# A nanobody against a Lachnospiraceae L7Ae-family protein

The target was a member of the ribosomal L7Ae/L30e/S12e/Gadd45 family from a Lachnospiraceae bacterium. Its binding site spanned two helical stretches and neighbouring loops.

Target sequence: MNNRFYSLLGICQKSGNLVSGETGVLDSLRHQKAHLVLVSRDASDRTKRLFQNKCNFSQARLILYGEKDAMGKAIGHTPRSSVAVTDKGLADALYKIANEQENGRADR

Starting nanobody: QVQLVESGGGLVQPRGSLRLSCAASGFTGGIIAMSWYRQAPGKEREMVSTILWSNGGTNYSDSVKGRFTISRDNAKNTVYLHMNSLKPEDTAVYYCNAFTFRGDPWGQGTQVTVSS

Co-folded model of the target and the binder:
Amino acid sequence: MNNRFYSLLGICQKSGNLVSGETGVLDSLRHQKAHLVLVSRDASDRTKRLFQNKCNFSQARLILYGEKDAMGKAIGHTPRSSVAVTDKGLADALYKIANEQENGRADR
Amino acid sequence: QVQLVESGGGLVQPRGSLRLSCAASGFTGGIIAMSWYRQAPGKEREMVSTILWSNGGTNYSDSVKGRFTISRDNAKNTVYLHMNSLKPEDTAVYYCNAFTFRGDPWGQGTQVTVSS
Repeated sequence: MNNRFYSLLGICQKSGNLVSGETGVLDSLRHQKAHLVLVSRDASDRTKRLFQNKCNFSQARLILYGEKDAMGKAIGHTPRSSVAVTDKGLADALYKIANEQENGRADR
Repeated sequence: QVQLVESGGGLVQPRGSLRLSCAASGFTGGIIAMSWYRQAPGKEREMVSTILWSNGGTNYSDSVKGRFTISRDNAKNTVYLHMNSLKPEDTAVYYCNAFTFRGDPWGQGTQVTVSS
């Protein structure tokens, strides 16, 4: 299935606008490069709290989305519990798609 | 939906050049990125180049980097692939793809053949 959110994550990766893994995401936040942080729903509570706290002090939005395995596959890597998107336009598009999927679930 | 029509393919000598065009029509306001892919006989379709709608950022596969350039028309509905220093390995059907909020339409493809 071509989940549009994961498809766009793949584009973010191929275009050099995504970092993955805890260290990479924290670095992108520290340097104010991240515009969206994505944490998988199956990430640990520690990981979720870490990025909730970090994103509170940055311009980056945080969303909980999907699963580690699917996220890893979407970007051509092993499972990943967190990624950051470093292009504002792509980040805004991902955020919009995620919100539309939640509204689309209501239509089902 | 966006409809995509490629043009500009043909037969060209090695080290020659071609410009491919992809004209987008229909509901184009939702485009996020446009890409060129290619598929040689017996091989999987592969990404060649992508251009982002948000900032015009571009990306290239290693096999074409430095030889191909993706660009878009200032009118915003046409994407080009400028192919230089063509090699026989570049022979393929080239496809335009748009990633939009609503779908990922593909064009019908245009044949590029590089041979002496």

Every structure and binding effect described here was computed, not measured. Numbering runs sequentially along each chain, without an antibody scheme.

At the start, the binder's CDR1 placed Ile32 against target Leu8 and Ala93, while CDR2 reached Lys14, Ser15, Asp87, Gly89 and Leu90. CDR3 surrounded target Arg4 and extended to Ile11 and Ile97. Each mutant was built from the running best and compared with it.

## CDR3 beside target Arg4

F101L/G103T was predicted to bind more tightly and became the running best. Binder Leu101 lay against target Ala93, Lys96 and Ile97, as phenylalanine had, and both mutated positions kept their backbone hydrogen bonds to Arg4. The unchanged contacts did not explain the gain or show which mutation caused it.

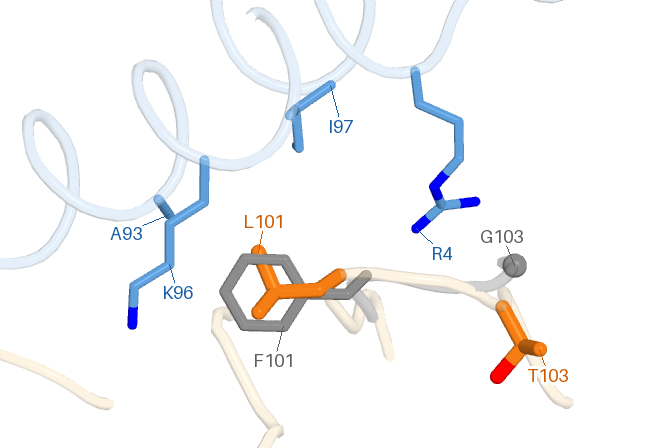
F101L/G103T near Arg4, Ala93, Lys96 and Ile97, with old side chains gray, new ones orange and target residues blue. Each close-up shows one of several predicted models, with close polar atoms joined by dashes; the text goes by what most predictions agree on, which may be fewer bonds.

## CDR1 and CDR2 along the helices and loops

For I32L, the predicted effect was negative, so isoleucine stayed. Both isomers touched target Leu8 and Ala93, suggesting a subtle difference in fit.

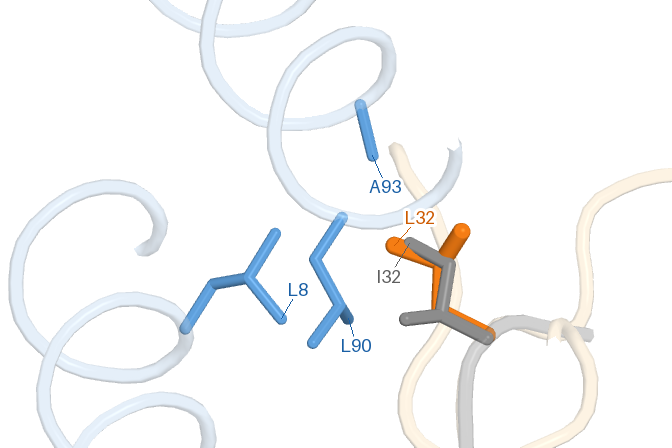
I32L beside target Leu8, Leu90 and Ala93.

L52I was predicted to strengthen binding greatly and was carried forward. The side chain still met target Ser15 and Leu90. Isoleucine branches at the beta carbon, closer to the backbone than leucine does, which may have suited the space better.

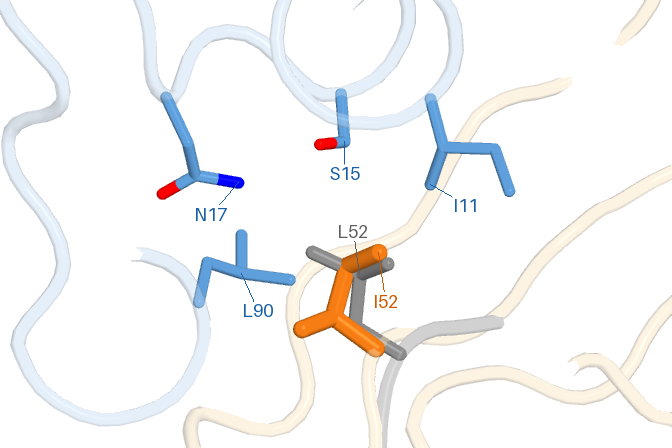
L52I beside target Ser15 and Leu90.

I52V was predicted to be tolerated, with essentially no change, and Ile52 remained. The shorter valine kept target Leu90 but lost Ser15, while binder Ala33 gained contact with Ile11. Valine is also beta-branched, so branching may have mattered more than reach.

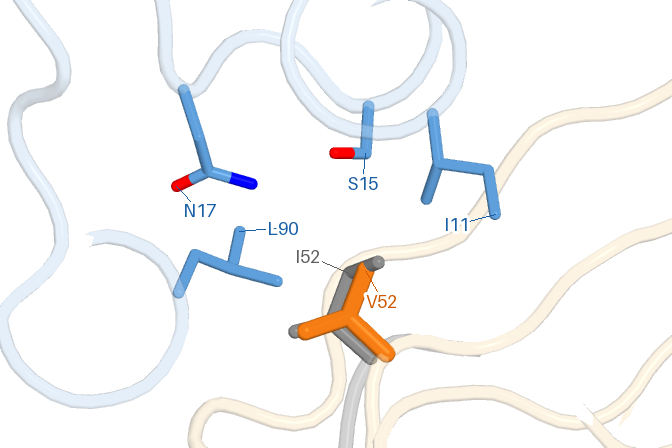
I52V near target Ile11, Ser15 and Leu90.

N55S/T103S was predicted to bind more weakly and was dropped. In the running best, binder Asn55 hydrogen-bonded to target Asn17 and Asp87 and also nestled against Asp87. Serine retained only the Asp87 bond, while position 103 kept its backbone bond to Arg4. Losing the amide's two-sided contact was a plausible cause, though neither mutation was tested alone.

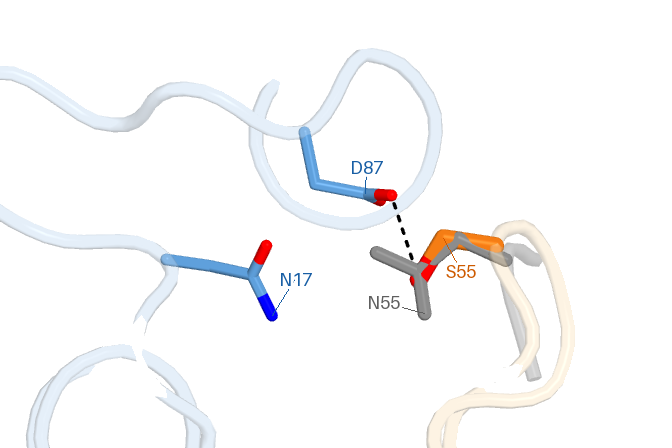
N55S beside target Asn17 and Asp87.

I32F/I52V left predicted binding about the same and was not adopted. Binder Phe32 added target Ile97 to Leu8 and Ala93, but binder Leu101 lost Ala93. Val52 again gave up Ser15 as Ala33 met Ile11. Since I52V alone had been neutral, the ring at 32 appeared tolerated too.

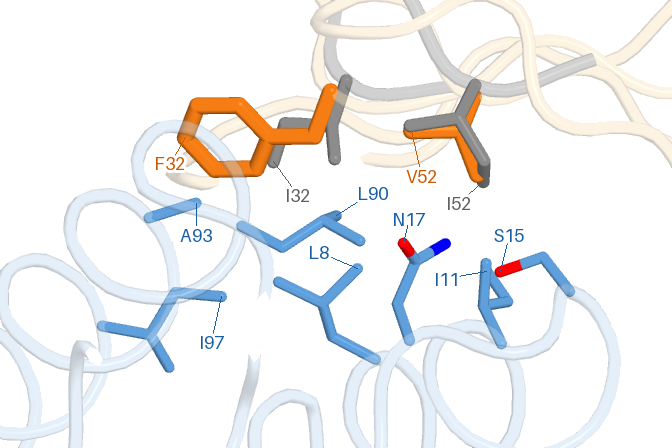
I32F/I52V near target Leu8, Leu90, Ala93 and Ile97.

## Across the three binding loops

I32R/N59F/T100L/R102V was predicted to be severely damaging and was discarded. No reliable binding arrangement emerged. The mutations put a charge against target Leu8 and Ala93, changed the residues contacting Lys14 and Arg4, and removed binder Arg102's salt bridge to target Glu100. Any of these could have contributed.

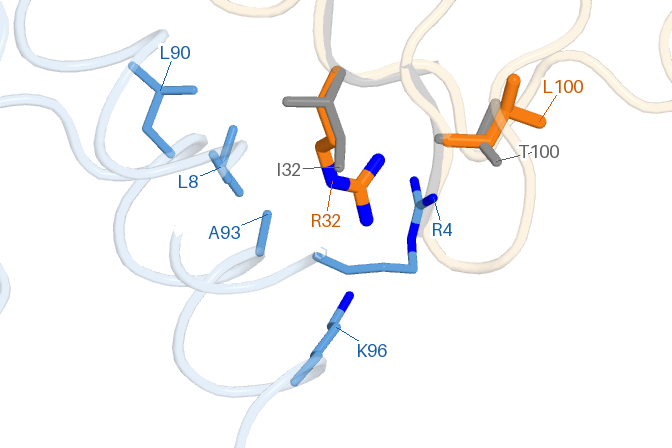
I32R and T100L, laid onto the earlier design's pose, near target Arg4, Leu8 and Ala93.

G30T/I52V/G57H/R102Y was predicted to be advantageous and became the running best. Binder His57 rested against target Asn17 and hydrogen-bonded to it, where glycine had made no lasting contact. Position 30 still had no steady partner, and Tyr102 traded the Glu100 salt bridge for a glancing touch on Arg4. Val52 held Leu90 without Ser15, Ala33 met Ile11, and target Ile97 passed from binder Leu101 to Phe99. The new Asn17 bond was an attractive explanation, but His57 was never tested alone.

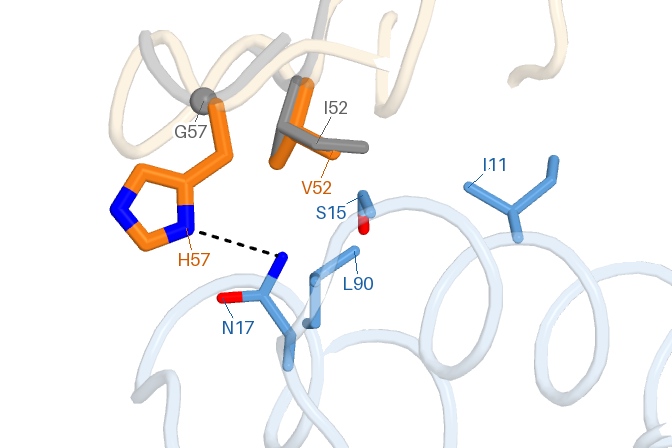
I52V and G57H near target Ser15, Asn17 and Leu90.

G29D/V52L/N55G/L101Y was predicted to weaken binding sharply and was rejected. Gly55 lost both target Asn17 and Asp87, and the bonds from binder Ser54 to Asp87 and His57 to Asn17 vanished too, as did Ala33's contact with Ile11. Leu52 still touched Leu90, and Asp29 found no steady partner. Tyr101 added Ile97, Ser54 touched Gly89 and Asn59 bonded to Lys14's backbone, but these gains apparently could not offset the lost polar network.

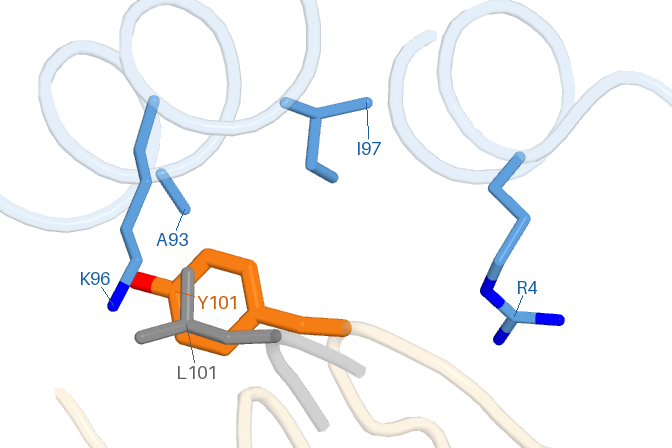
L101Y beside target Arg4, Ala93, Lys96 and Ile97.

With S54L/N55D/H57Y/T100D, the predicted effect was strongly negative, and the running best stood. The complex could not be modelled with confidence. All three binder side chains bonding to target Asn17 or Asp87 had changed, along with Thr100 beside Arg4. Leucine cannot replace serine's hydroxyl, and Asp55 may have repelled Asp87.

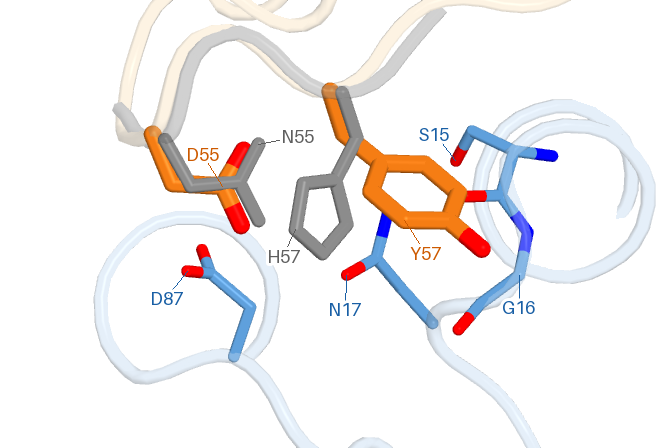
H57Y and N55D, laid onto the earlier design's pose, near target Asn17 and Asp87.

I32Y/H57L was predicted to bind far more weakly and was set aside. Its placement was uncertain. Binder Leu57 could not reproduce histidine's bond to target Asn17, and Tyr32 brought a hydroxyl toward nonpolar Leu8 and Ala93. Because phenylalanine had been tolerated at 32, ring size alone seemed an unlikely cause.

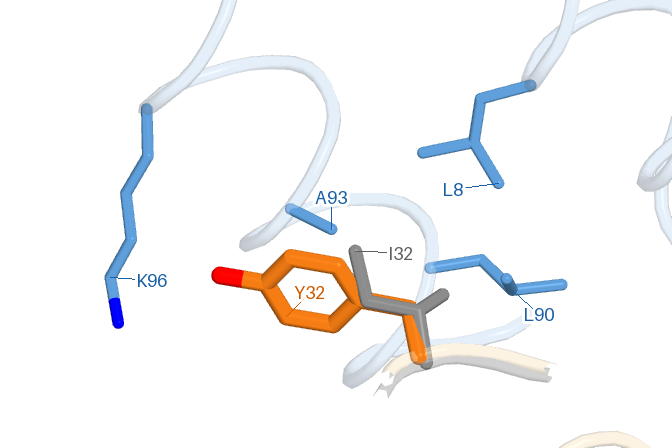
I32Y near target Leu8, Leu90 and Ala93.

T58K/N59R/F99N/D104L was predicted to be highly damaging, gave no trustworthy complex and was dropped. It replaced binder Phe99's ring, which had covered target Arg4, Leu8, Ile11 and Ile97, with a small polar group, and removed Asp104's salt bridge to Arg4. It also added positive charges near target Lys14 and Ser15. These effects could not be separated.

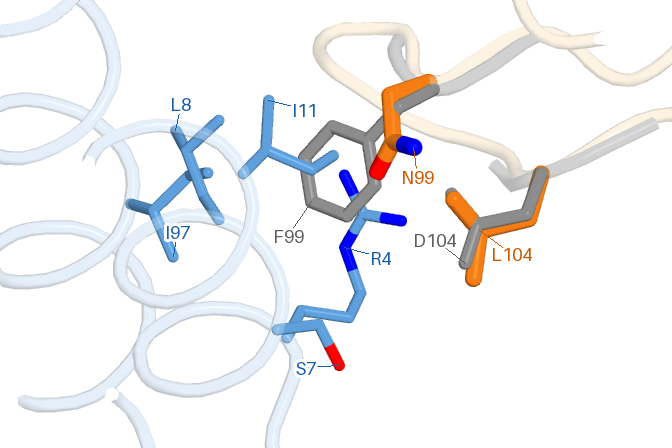
F99N and D104L, laid onto the earlier design's pose, near target Arg4, Leu8 and Ile11.

## CDR2 and its neighbours around Asn17 and Asp87

I32V/A33V/V52L/N55S was predicted to weaken binding substantially and was not kept. The three hydrophobic positions retained their target partners, but Ser55 bonded only to Asp87. Binder Ser54 and His57 lost their hydrogen bonds, and Asn59 left Lys14. Both mutants that restored Leu52 while replacing Asn55 had thus lost the same neighbouring bonds, hinting that CDR2 worked as a unit.

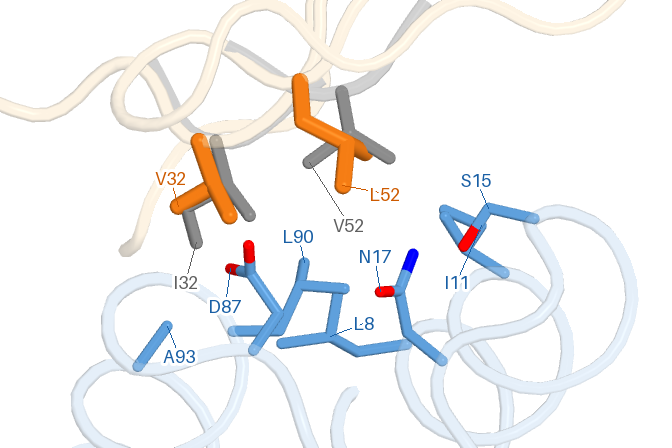
V52L and I32V near target Leu8, Leu90 and Ala93.

T50V/V52F/N55P/F99I had a large negative predicted effect and was discarded. Without a dependable structure, the cause stayed open. Binder Thr50 had only grazed target Ile11, but Phe52 added bulk beside Leu90, Pro55 removed the amide linking Asn17 and Asp87, and Ile99 removed the ring over Leu8 and Ile11.

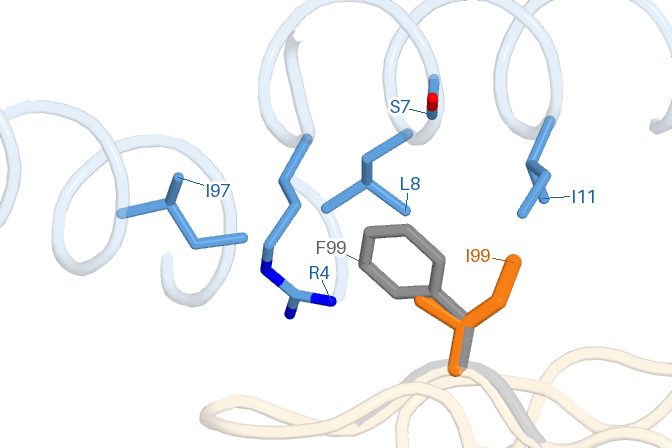
F99I, laid onto the earlier design's pose, near target Arg4, Leu8, Ile11 and Ile97.

N55H was predicted to bind much more weakly, so Asn55 stayed. This single change was enough to leave the binder without a credible placement. Histidine can form hydrogen bonds, but its ring probably could not match the size and geometry of an amide between target Asn17 and Asp87.

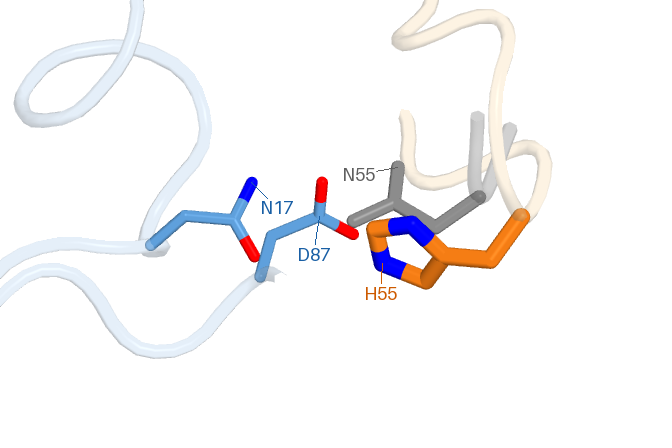
N55H beside target Asn17 and Asp87.

## Binder position 99 and the Leu8–Ile11 patch

T50S/F99Y was predicted to be very damaging and was rejected. No convincing complex formed in the model. Binder Thr50's contact with target Ile11 had been marginal, so suspicion fell on the tyrosine hydroxyl entering a largely nonpolar patch, although the pairing left that unproven.

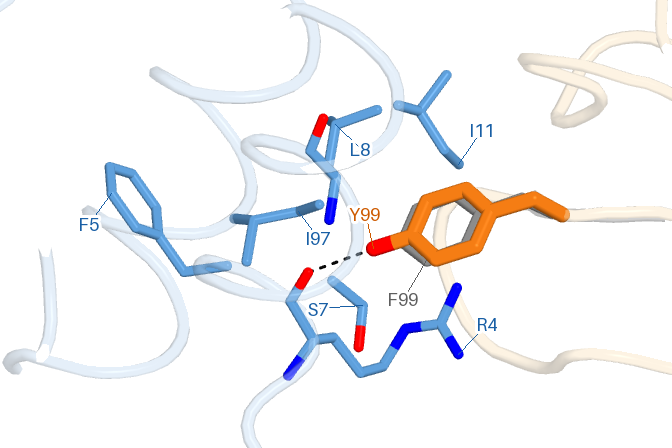
F99Y near target Arg4, Leu8, Ile11 and Ile97.

For F99M, the predicted effect was negative, and phenylalanine was retained. Methionine kept target Arg4, Leu8 and Ile11 and gained Ser7, but lost Ile97. A flexible chain probably filled this patch less well than a flat, rigid ring.

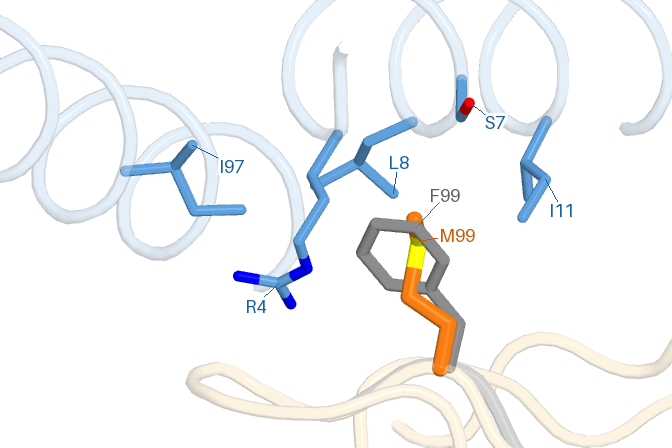
F99M near target Arg4, Ser7, Leu8, Ile11 and Ile97.

## What this target wants from a binder

The overall best carried G30T/L52V/G57H/F101L/R102Y/G103T relative to the start. It was predicted to bind far more tightly than the starting nanobody, with a confidently modelled interface.

Final nanobody: QVQLVESGGGLVQPRGSLRLSCAASGFTGTIIAMSWYRQAPGKEREMVSTIVWSNGHTNYSDSVKGRFTISRDNAKNTVYLHMNSLKPEDTAVYYCNAFTLYTDPWGQGTQVTVSS

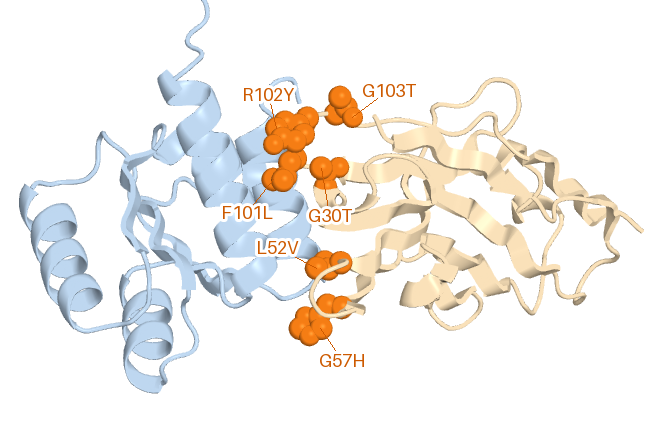
The final complex, with the target pale blue, the binder pale orange and side chains that differ from the start as orange spheres.

The predictions favored a hydrophobic centre with closely fitted polar edges. In the centre, that meant binder Phe99 over target Leu8, Ile11 and Ile97, isoleucine or phenylalanine at 32 against Leu8 and Ala93, and beta-branched isoleucine or valine at 52 against Leu90. Binder Ala33 and Leu101 added contacts with Ile11 and Ala93, respectively.

At one edge, they favored binder Asn55 linking target Asn17 and Asp87, flanked by Ser54 and His57 as hydrogen-bond partners. At the other, target Arg4 was held by the backbone of binder positions 100 and 101 and by Asp104's negative charge, whose contribution was never isolated.

Single mutations argued against leucine at 32 or 52, histidine at 55 and methionine at 99. Combined mutations suggested, less directly, avoiding any replacement of Asn55, polar or charged groups at 32 and 99, and the loss of hydrogen-bonding side chains at 54 and 57.